Scientist: The target is a DUF3168 domain-containing protein from Xanthobacter, possibly just one domain of it: MSARPEATIVDLLSAKLAALVFSPAIPIAWPHVPFTPPASPRLWLEAWPMFNTTGNLFLGNGDPSLHLGIMQVTVVSPLGEGATPALGIAEQVAAHFAKGTRLQSEDVDLRIYEKPSISTPFKDEGDLRTAVSIRWRVVI

The starting design is a 71-residue minibinder: SEERRRLERALRKAERYLRRLLKAGLPFTPDEAENILRQLVSWFFGRPAPAVRVEFALEDGRLVLVRAEPA

Predicted complex (target, then binder):
């Protein structure tokens, strides 16, 4: 059994995000996976699960390992529709990962321990971007 | 080398994007911002990126990226 749970953590977070249902569906761009932006509507999510570089905040010898990180989910949307549709989607993402959410596998018990943060929408390279930052933790 | 120049281009793109995230009001600690930068570099580089050395400062209580370079 590996002491390096990173792949399991990414799988749990990714599966949780993929389970969020929109009607119509909103495509998700995953890190290092080829993705073609949709044209109609020009709307997708980008998911970047990220780990804290320290990987251990307790600093005690023999203590369980604490893994901390952020999954950033960015709503990428058309510039010409105003901020409200993008914020609405971002709010649904945030609610899907509400404080107290628990994701688990045989070896990992992941908790969302803070309410997700939503950025002010901003323009980048011809699209409107609204970032949702989801802080998670795992103790192993 | 060509790979180092490609890494430097990816790093400049990542710096610009992180600065936009910080200006958009997301409250990151320096450690969190560093991890975000590393992920952005890897994304723009097209594969896992080598280590990056970063320097942050506080300006009016807000985190500002001062410098980022390949380690």
């Amino acid at each position: 059994m590996s002491a390096r749970p990173e792949a399991t953590i990414v799988d749990l977070l990714s599966a949780k995000l993929a389970a969020l249902v929109f009607s119509p569906a909103i495509p998700i761009a995953w890190p290092h996976v080829p993705f073609t932006p949709p044209a109609s509507p020009r709307l997708w999510l980008e998911a970047w699960p990220m780990f804290n570089t320290t990987g251990n905040l307790f600093l005690g010898n023999g203590d369980p390992s604490l893994h901390l990180g952020i999954m950033q989910v960015t709503v990428v949307s058309p510039l010409g529709e105003g901020a409200t549709p993008a914020l609405g989607i971002a709010e649904q993402v945030a609610a899907h990962f509400a404080k107290g959410t628990r994701l688990q596998s045989e070896d990992v018990d992941l908790r969302i321990y803070e309410k997700p943060s939503i950025s002010t929408p901003f323009k980048d390279e011809g699209d409107l971007r609204t970032a949702v930052s989801i802080r998670w933790r795992v103790v192993i | 080398s060509e790979e180092r120049r490609r890494l430097e281009r990816a790093l400049r793109k990542a710096e610009r994007y992180l600065r936009r995230l910080l200006k958009a009001g997301l409250p990151f600690t320096p450690d969190e911002a560093e991890n975000i930068l590393r992920q952005l570099v890897s994304w723009f580089f097209g594969r896992p990126a080598p280590a990056v050395r970063v320097e942050f400062a506080l300006e009016d209580g807000r985190l500002v990226l001062v410098r980022a370079e390949p380690a």

Where does it sit?

Colleague: Two binder helices and the loop between them lie across the target's strands and neighboring loops. The site mixes nonpolar W48, M50, I70 and F122 with charged E46, D124, E125, R129 and R135. All structures and binding outcomes here are predicted, not measured.

Scientist: Substitutions are in the binder, and each mutant is compared with the incumbent, the best design so far. L21, in the first helix, rests against target F122. What is the net effect of L21I?

Colleague: A predicted loss in binding. The mutant cannot be placed reliably on the target. Isoleucine branches closer to the backbone, which may spoil the fit.

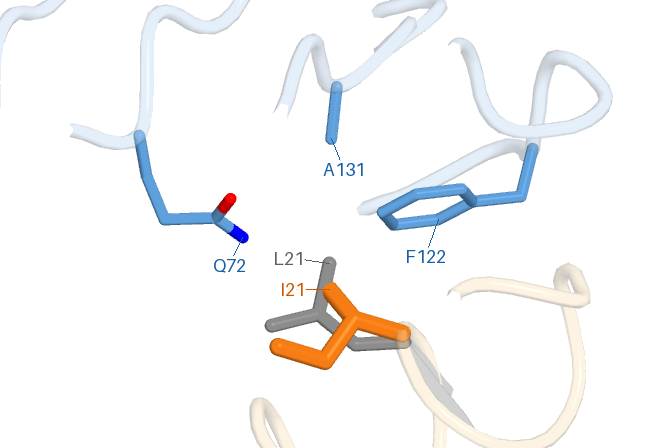
L21I near target Q72, F122 and A131, with the old side chain gray, the new one orange and target residues blue. Dashes in these pictures mark polar contacts in a single prediction; the text goes by what most predictions agree on, which may be fewer bonds.

Scientist: F28, in the loop, contacts target I70. Is binding preserved with F28Y?

Colleague: Essentially preserved, in the prediction, so the incumbent stays. Tyrosine keeps I70 and hydrogen-bonds to target Q72, for no evident benefit.

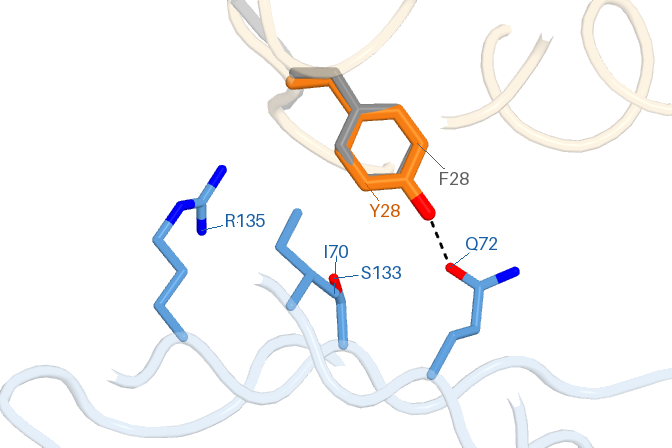
F28Y near target I70, Q72, S133 and R135.

Scientist: R16, in the first helix, forms salt bridges with target D124 and E125. D31, in the second, grazes target N52 and T54. Should I expect R16Y with D31S to change binding?

Colleague: Yes, it is predicted to be far worse, with no dependable placement. Both substitutions remove a charge, and their effects can't be separated.

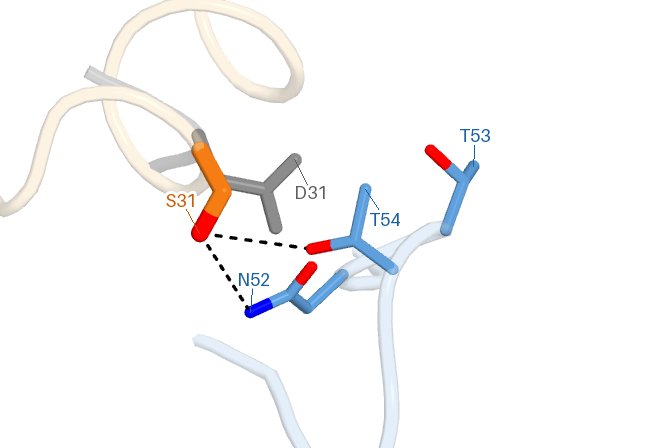
D31S near target N52, T53 and T54.

Scientist: Back to L21, against target F122. Does the L21E mutant hold on more tightly?

Colleague: Seemingly not; its predicted grip loosens greatly, and its position becomes uncertain. Burying a carboxylate beside that ring is probably costly.

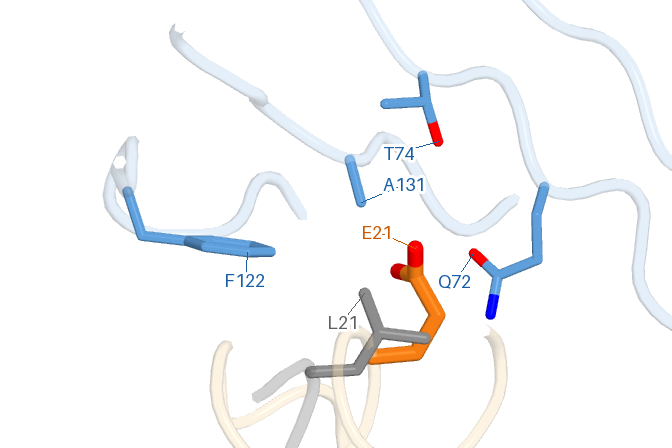
L21E near target Q72, T74, F122 and A131.

Scientist: What is the net effect of R16K with L21P, changing the partners of target D124, E125 and F122?

Colleague: A large predicted loss, with no trustworthy arrangement of the complex. Proline disrupts helices and is the likelier cause, though this pair doesn't isolate it.

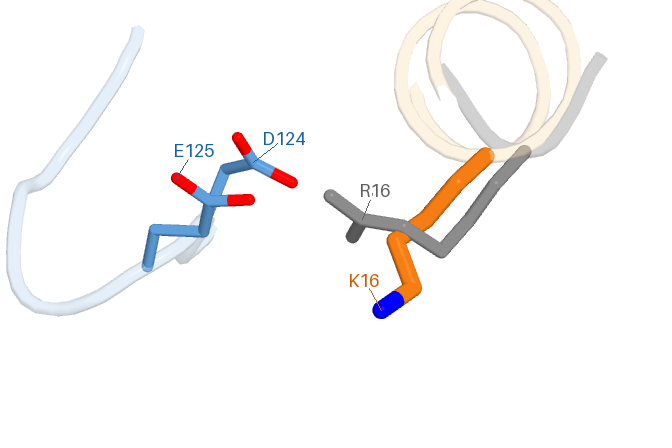
R16K near target D124 and E125, with the mutant laid onto the earlier design's pose.

Scientist: R47, in the loop after the second helix, only brushes target H32. Does R47F preserve binding?

Colleague: Yes, predicted binding is about the same, and the incumbent stays. Phenylalanine also just skims H32, so this position seems peripheral.

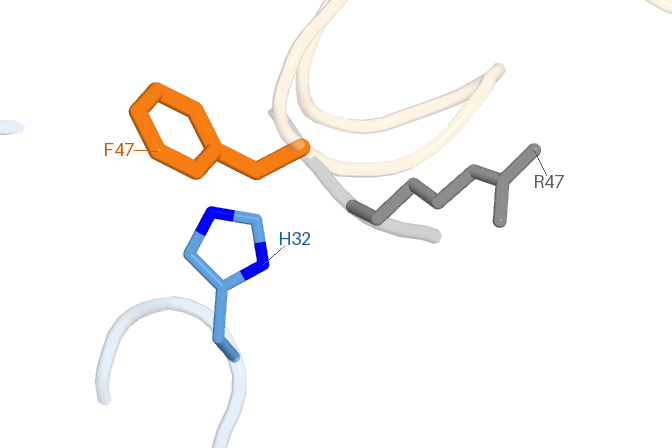
R47F near target H32.

Scientist: Now R16K, at the salt bridges to target D124 and E125, comes with R38Y, at a second-helix position with no lasting target contact. Should I expect binding to stay intact or change?

Colleague: Expect it to stay intact, leaving the incumbent in place. Neither new residue engages the target consistently. Those salt bridges therefore look dispensable, which further implicates the proline in the previous R16K mutant.

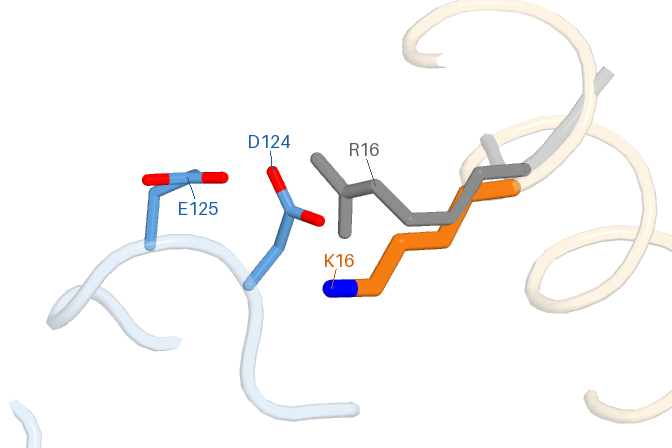
R16K near target D124 and E125.

Scientist: L26, in the loop, lies against target S117 and S119. Does L26Q hold on more tightly?

Colleague: Seemingly yes, by the prediction, and it becomes the incumbent. Glutamine keeps S119 and hydrogen-bonds to target S117 and S133, while binder P27 gains contact with S117. An amide plausibly suits these serine hydroxyls.

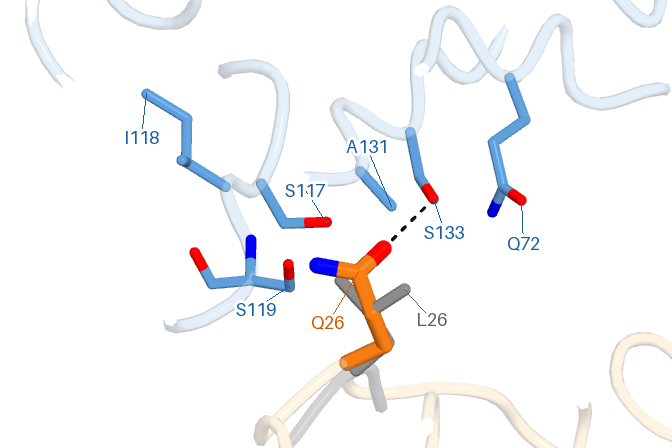
L26Q near target S117, S119 and S133.

Scientist: Y17, in the first helix, touches target W48, F122, D124 and R129, and hydrogen-bonds to R129. What is the net effect of Y17Q?

Colleague: A net loss in predicted binding, and the docking becomes unreliable. Glutamine probably cannot replace a broad ring that spans aromatic and charged neighbors.

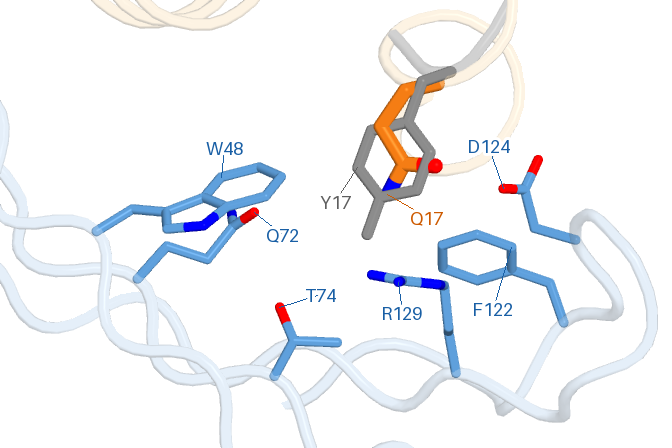
Y17Q near target W48, F122, D124 and R129, with the mutant laid onto the earlier design's pose.

Scientist: R20, a turn along, leans on target F122 and forms a salt bridge with D124. Is binding preserved with R20K?

Colleague: Preserved and improved, as modelled, so K20 joins Q26 in the incumbent. Lysine keeps the ring contact and salt bridge and adds a hydrogen bond to the backbone of target K123. Its compact charged tip may fit there better.

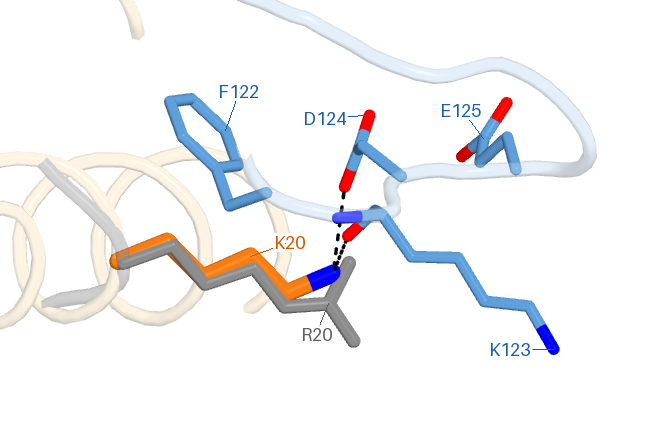
R20K near target F122, K123 and D124.

Scientist: Q26 hydrogen-bonds to target S117 and S133, and L40, in the second helix, touches target W48. Should I expect Q26L with L40R to change binding?

Colleague: Yes, for the better in the prediction, and both enter the incumbent. L26 lies along target S117, I118 and S119. R40 forms a salt bridge with target E46, despite the like charge of target R129 nearby. Other contacts shift too: binder Y17 loses its hydrogen bond to R129, and binder N35 gains one to the backbone of target F51. Since glutamine beat leucine at 26 earlier, R40 is the likelier contributor, but it isn't tested alone.

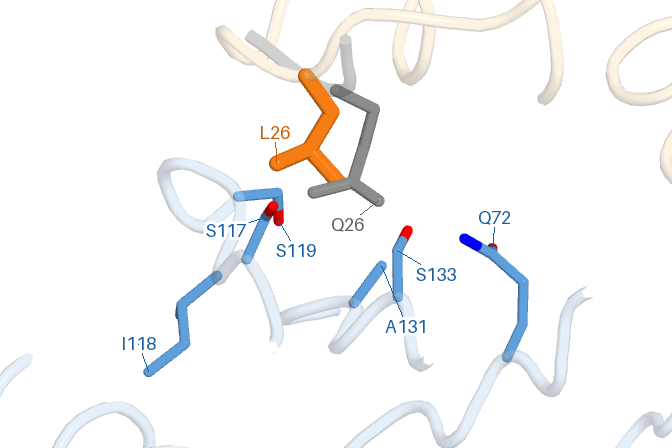
Q26L near target S117, I118, S119 and S133.

Scientist: N35, in the second helix, has that bond to F51 and touches target M50. Does N35M hold on more tightly?

Colleague: Seemingly not; its predicted grip is far looser. Methionine reaches target M50, F51, N52 and I70 but loses the hydrogen bond. The wider contact apparently cannot replace a small polar group beside the target's backbone.

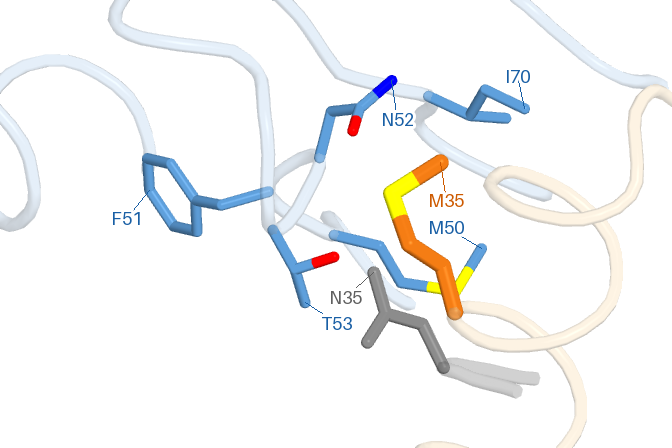
N35M near target M50, F51, N52 and I70.

Scientist: A24, in the loop, touches target F122 and hydrogen-bonds through its backbone to target T120. What is the net effect of A24G?

Colleague: A predicted loss. Glycine hardly meets T120, and the hydrogen bonding and F122 contact disappear. Removing the methyl group probably costs packing and loosens the loop.

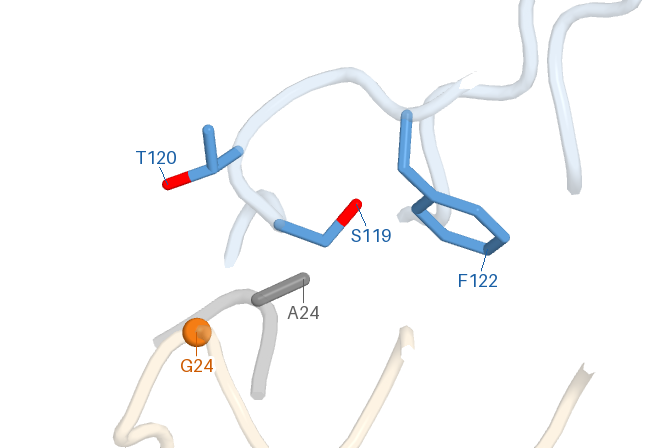
A24G near target S119, T120 and F122.

Scientist: E32, in the second helix, contacts target I70 and forms a salt bridge with target R135. Does E32D preserve binding?

Colleague: Yes, the prediction is essentially unchanged, as is the incumbent. Aspartate keeps both interactions, so either length of acid seems to serve.

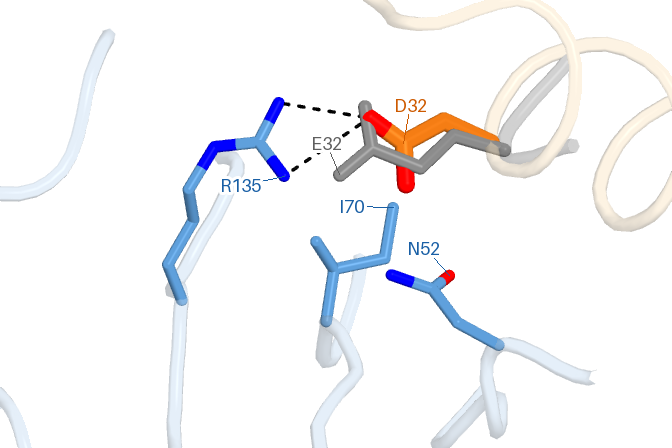
E32D near target N52, I70 and R135.

Scientist: K20 engages target F122, K123 and D124, while F44, in the second helix, rests on target E125. Should I expect K20E with F44Y to leave binding intact?

Colleague: Expect a change for the worse. E20 keeps only F122, and Y44 makes just glancing contact with D124 and E125. Putting an acid beside D124 is a plausible cause, though the tyrosine may contribute.

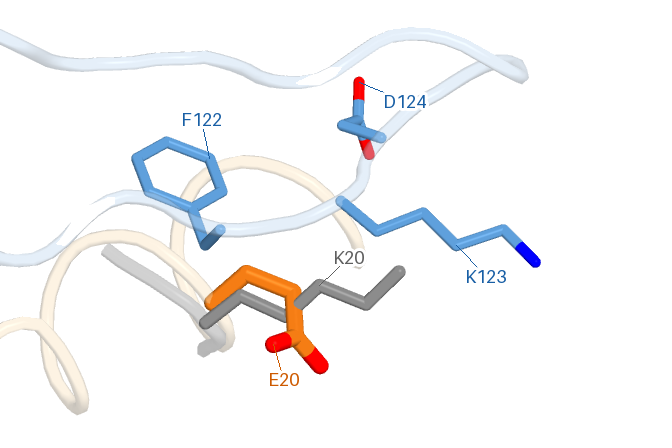
K20E near target F122, K123 and D124.

Scientist: A24 meets target T120 and F122, and N35 meets target M50 and the F51 backbone. Does A24N with N35T hold on more tightly?

Colleague: Seemingly not; the modelled grip is much weaker. N24 retains F122 and the backbone-to-backbone bond with T120, while T35 keeps M50 but loses the F51 bond. That echoes N35M, although either substitution could be responsible.

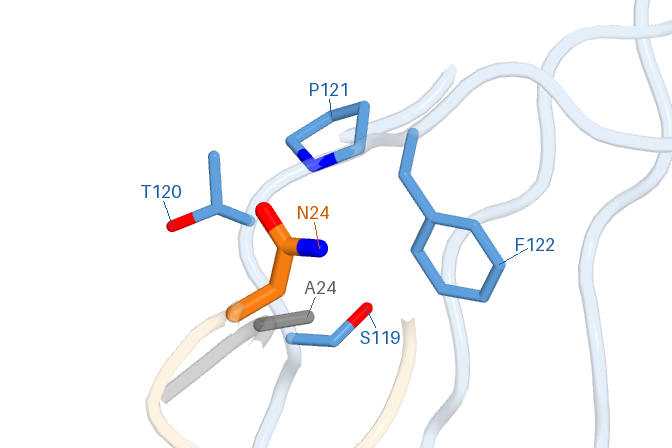
A24N near target S119, T120, P121 and F122.

Scientist: R40 pairs with target E46 and sits near target R129. What is the net effect of R40F?

Colleague: A large loss in predicted binding. Phenylalanine contacts target W48 and M50 but gives up the salt bridge, and binder K13, K20 and N35 lose some contacts too. This spot, with acids nearby, seems to prefer a positive side chain to a purely nonpolar one.

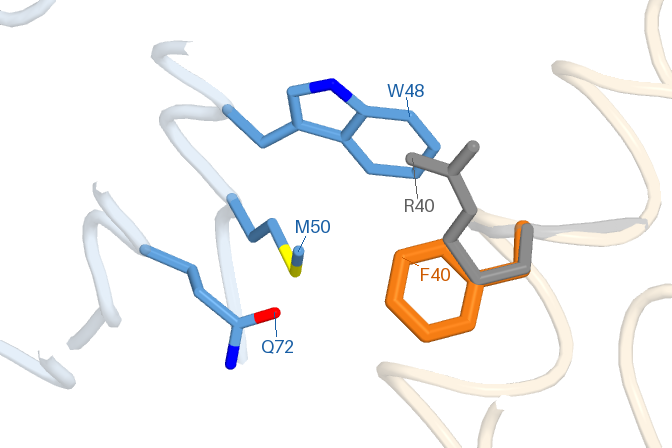
R40F near target W48, M50 and Q72, with the old binder laid onto the new pose.

Scientist: Its neighbor Q39 lies against target W48 and M50. Is binding preserved with Q39F?

Colleague: Preserved and improved, according to the prediction, making this the incumbent. The ring keeps both contacts and adds target P31, while binder Y17, I36 and R40 gain contact with W48. Fuller nonpolar packing around that tryptophan is the likely reason. R40 loses its E46 salt bridge, so that particular pairing seems unnecessary.

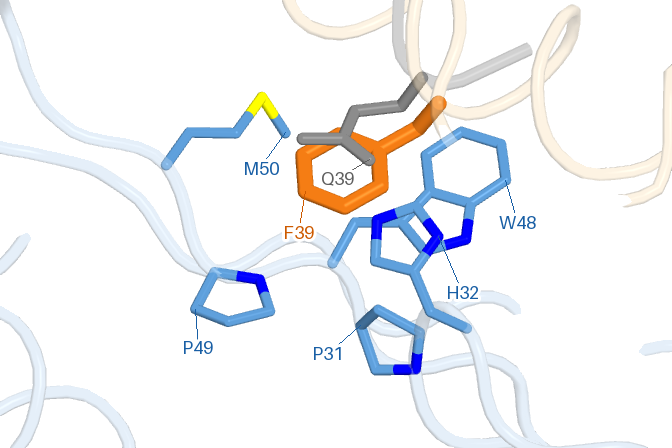
Q39F near target P31, W48 and M50.

Scientist: Which design is best overall?

Colleague: That one, carrying R20K, Q39F and L40R, with leucine restored at 26. It is predicted to bind far better than the start, with a confidently modelled interface. Its sequence is: SEERRRLERALRKAERYLRKLLKAGLPFTPDEAENILRFRVSWFFGRPAPAVRVEFALEDGRLVLVRAEPA

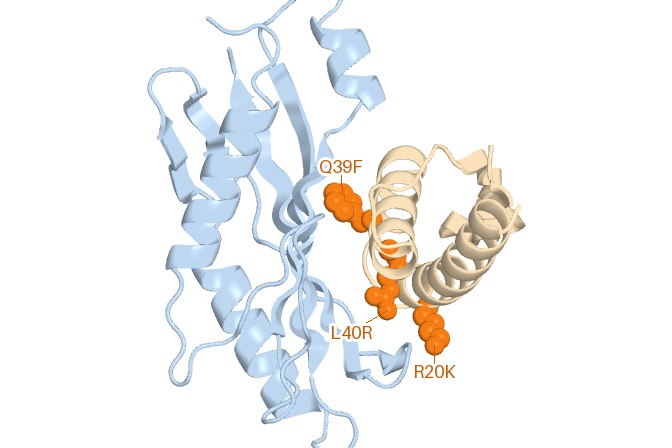
The final complex, with the target pale blue, the binder pale orange and side chains that differ from the start as orange spheres.

Scientist: So what does this target want from a binder?

Colleague: The predictions favor covering target F122 and W48. Around F122, that means binder tyrosine at 17, leucine at 21 and alanine at 24, whose backbone bonds to target T120. Over target W48, M50 and P31, they favor phenylalanine at 39.

They also favor positive side chains near the target's acids: lysine at 20 and arginine at 40, both paired with target D124 in the final model. Asparagine is preferred at 35, though its F51 bond is absent from that model and may not be the whole explanation. Glutamine and leucine each appear in improved designs at 26, either acid serves at 32 opposite target R135, and either phenylalanine or tyrosine serves at 28. Positions 38 and 47 look permissive.

The predictions argue against isoleucine or glutamate at 21, glutamine at 17, glycine at 24, methionine at 35 and phenylalanine at 40. On the weaker evidence of paired substitutions, they also disfavor proline at 21 and an acid at 20.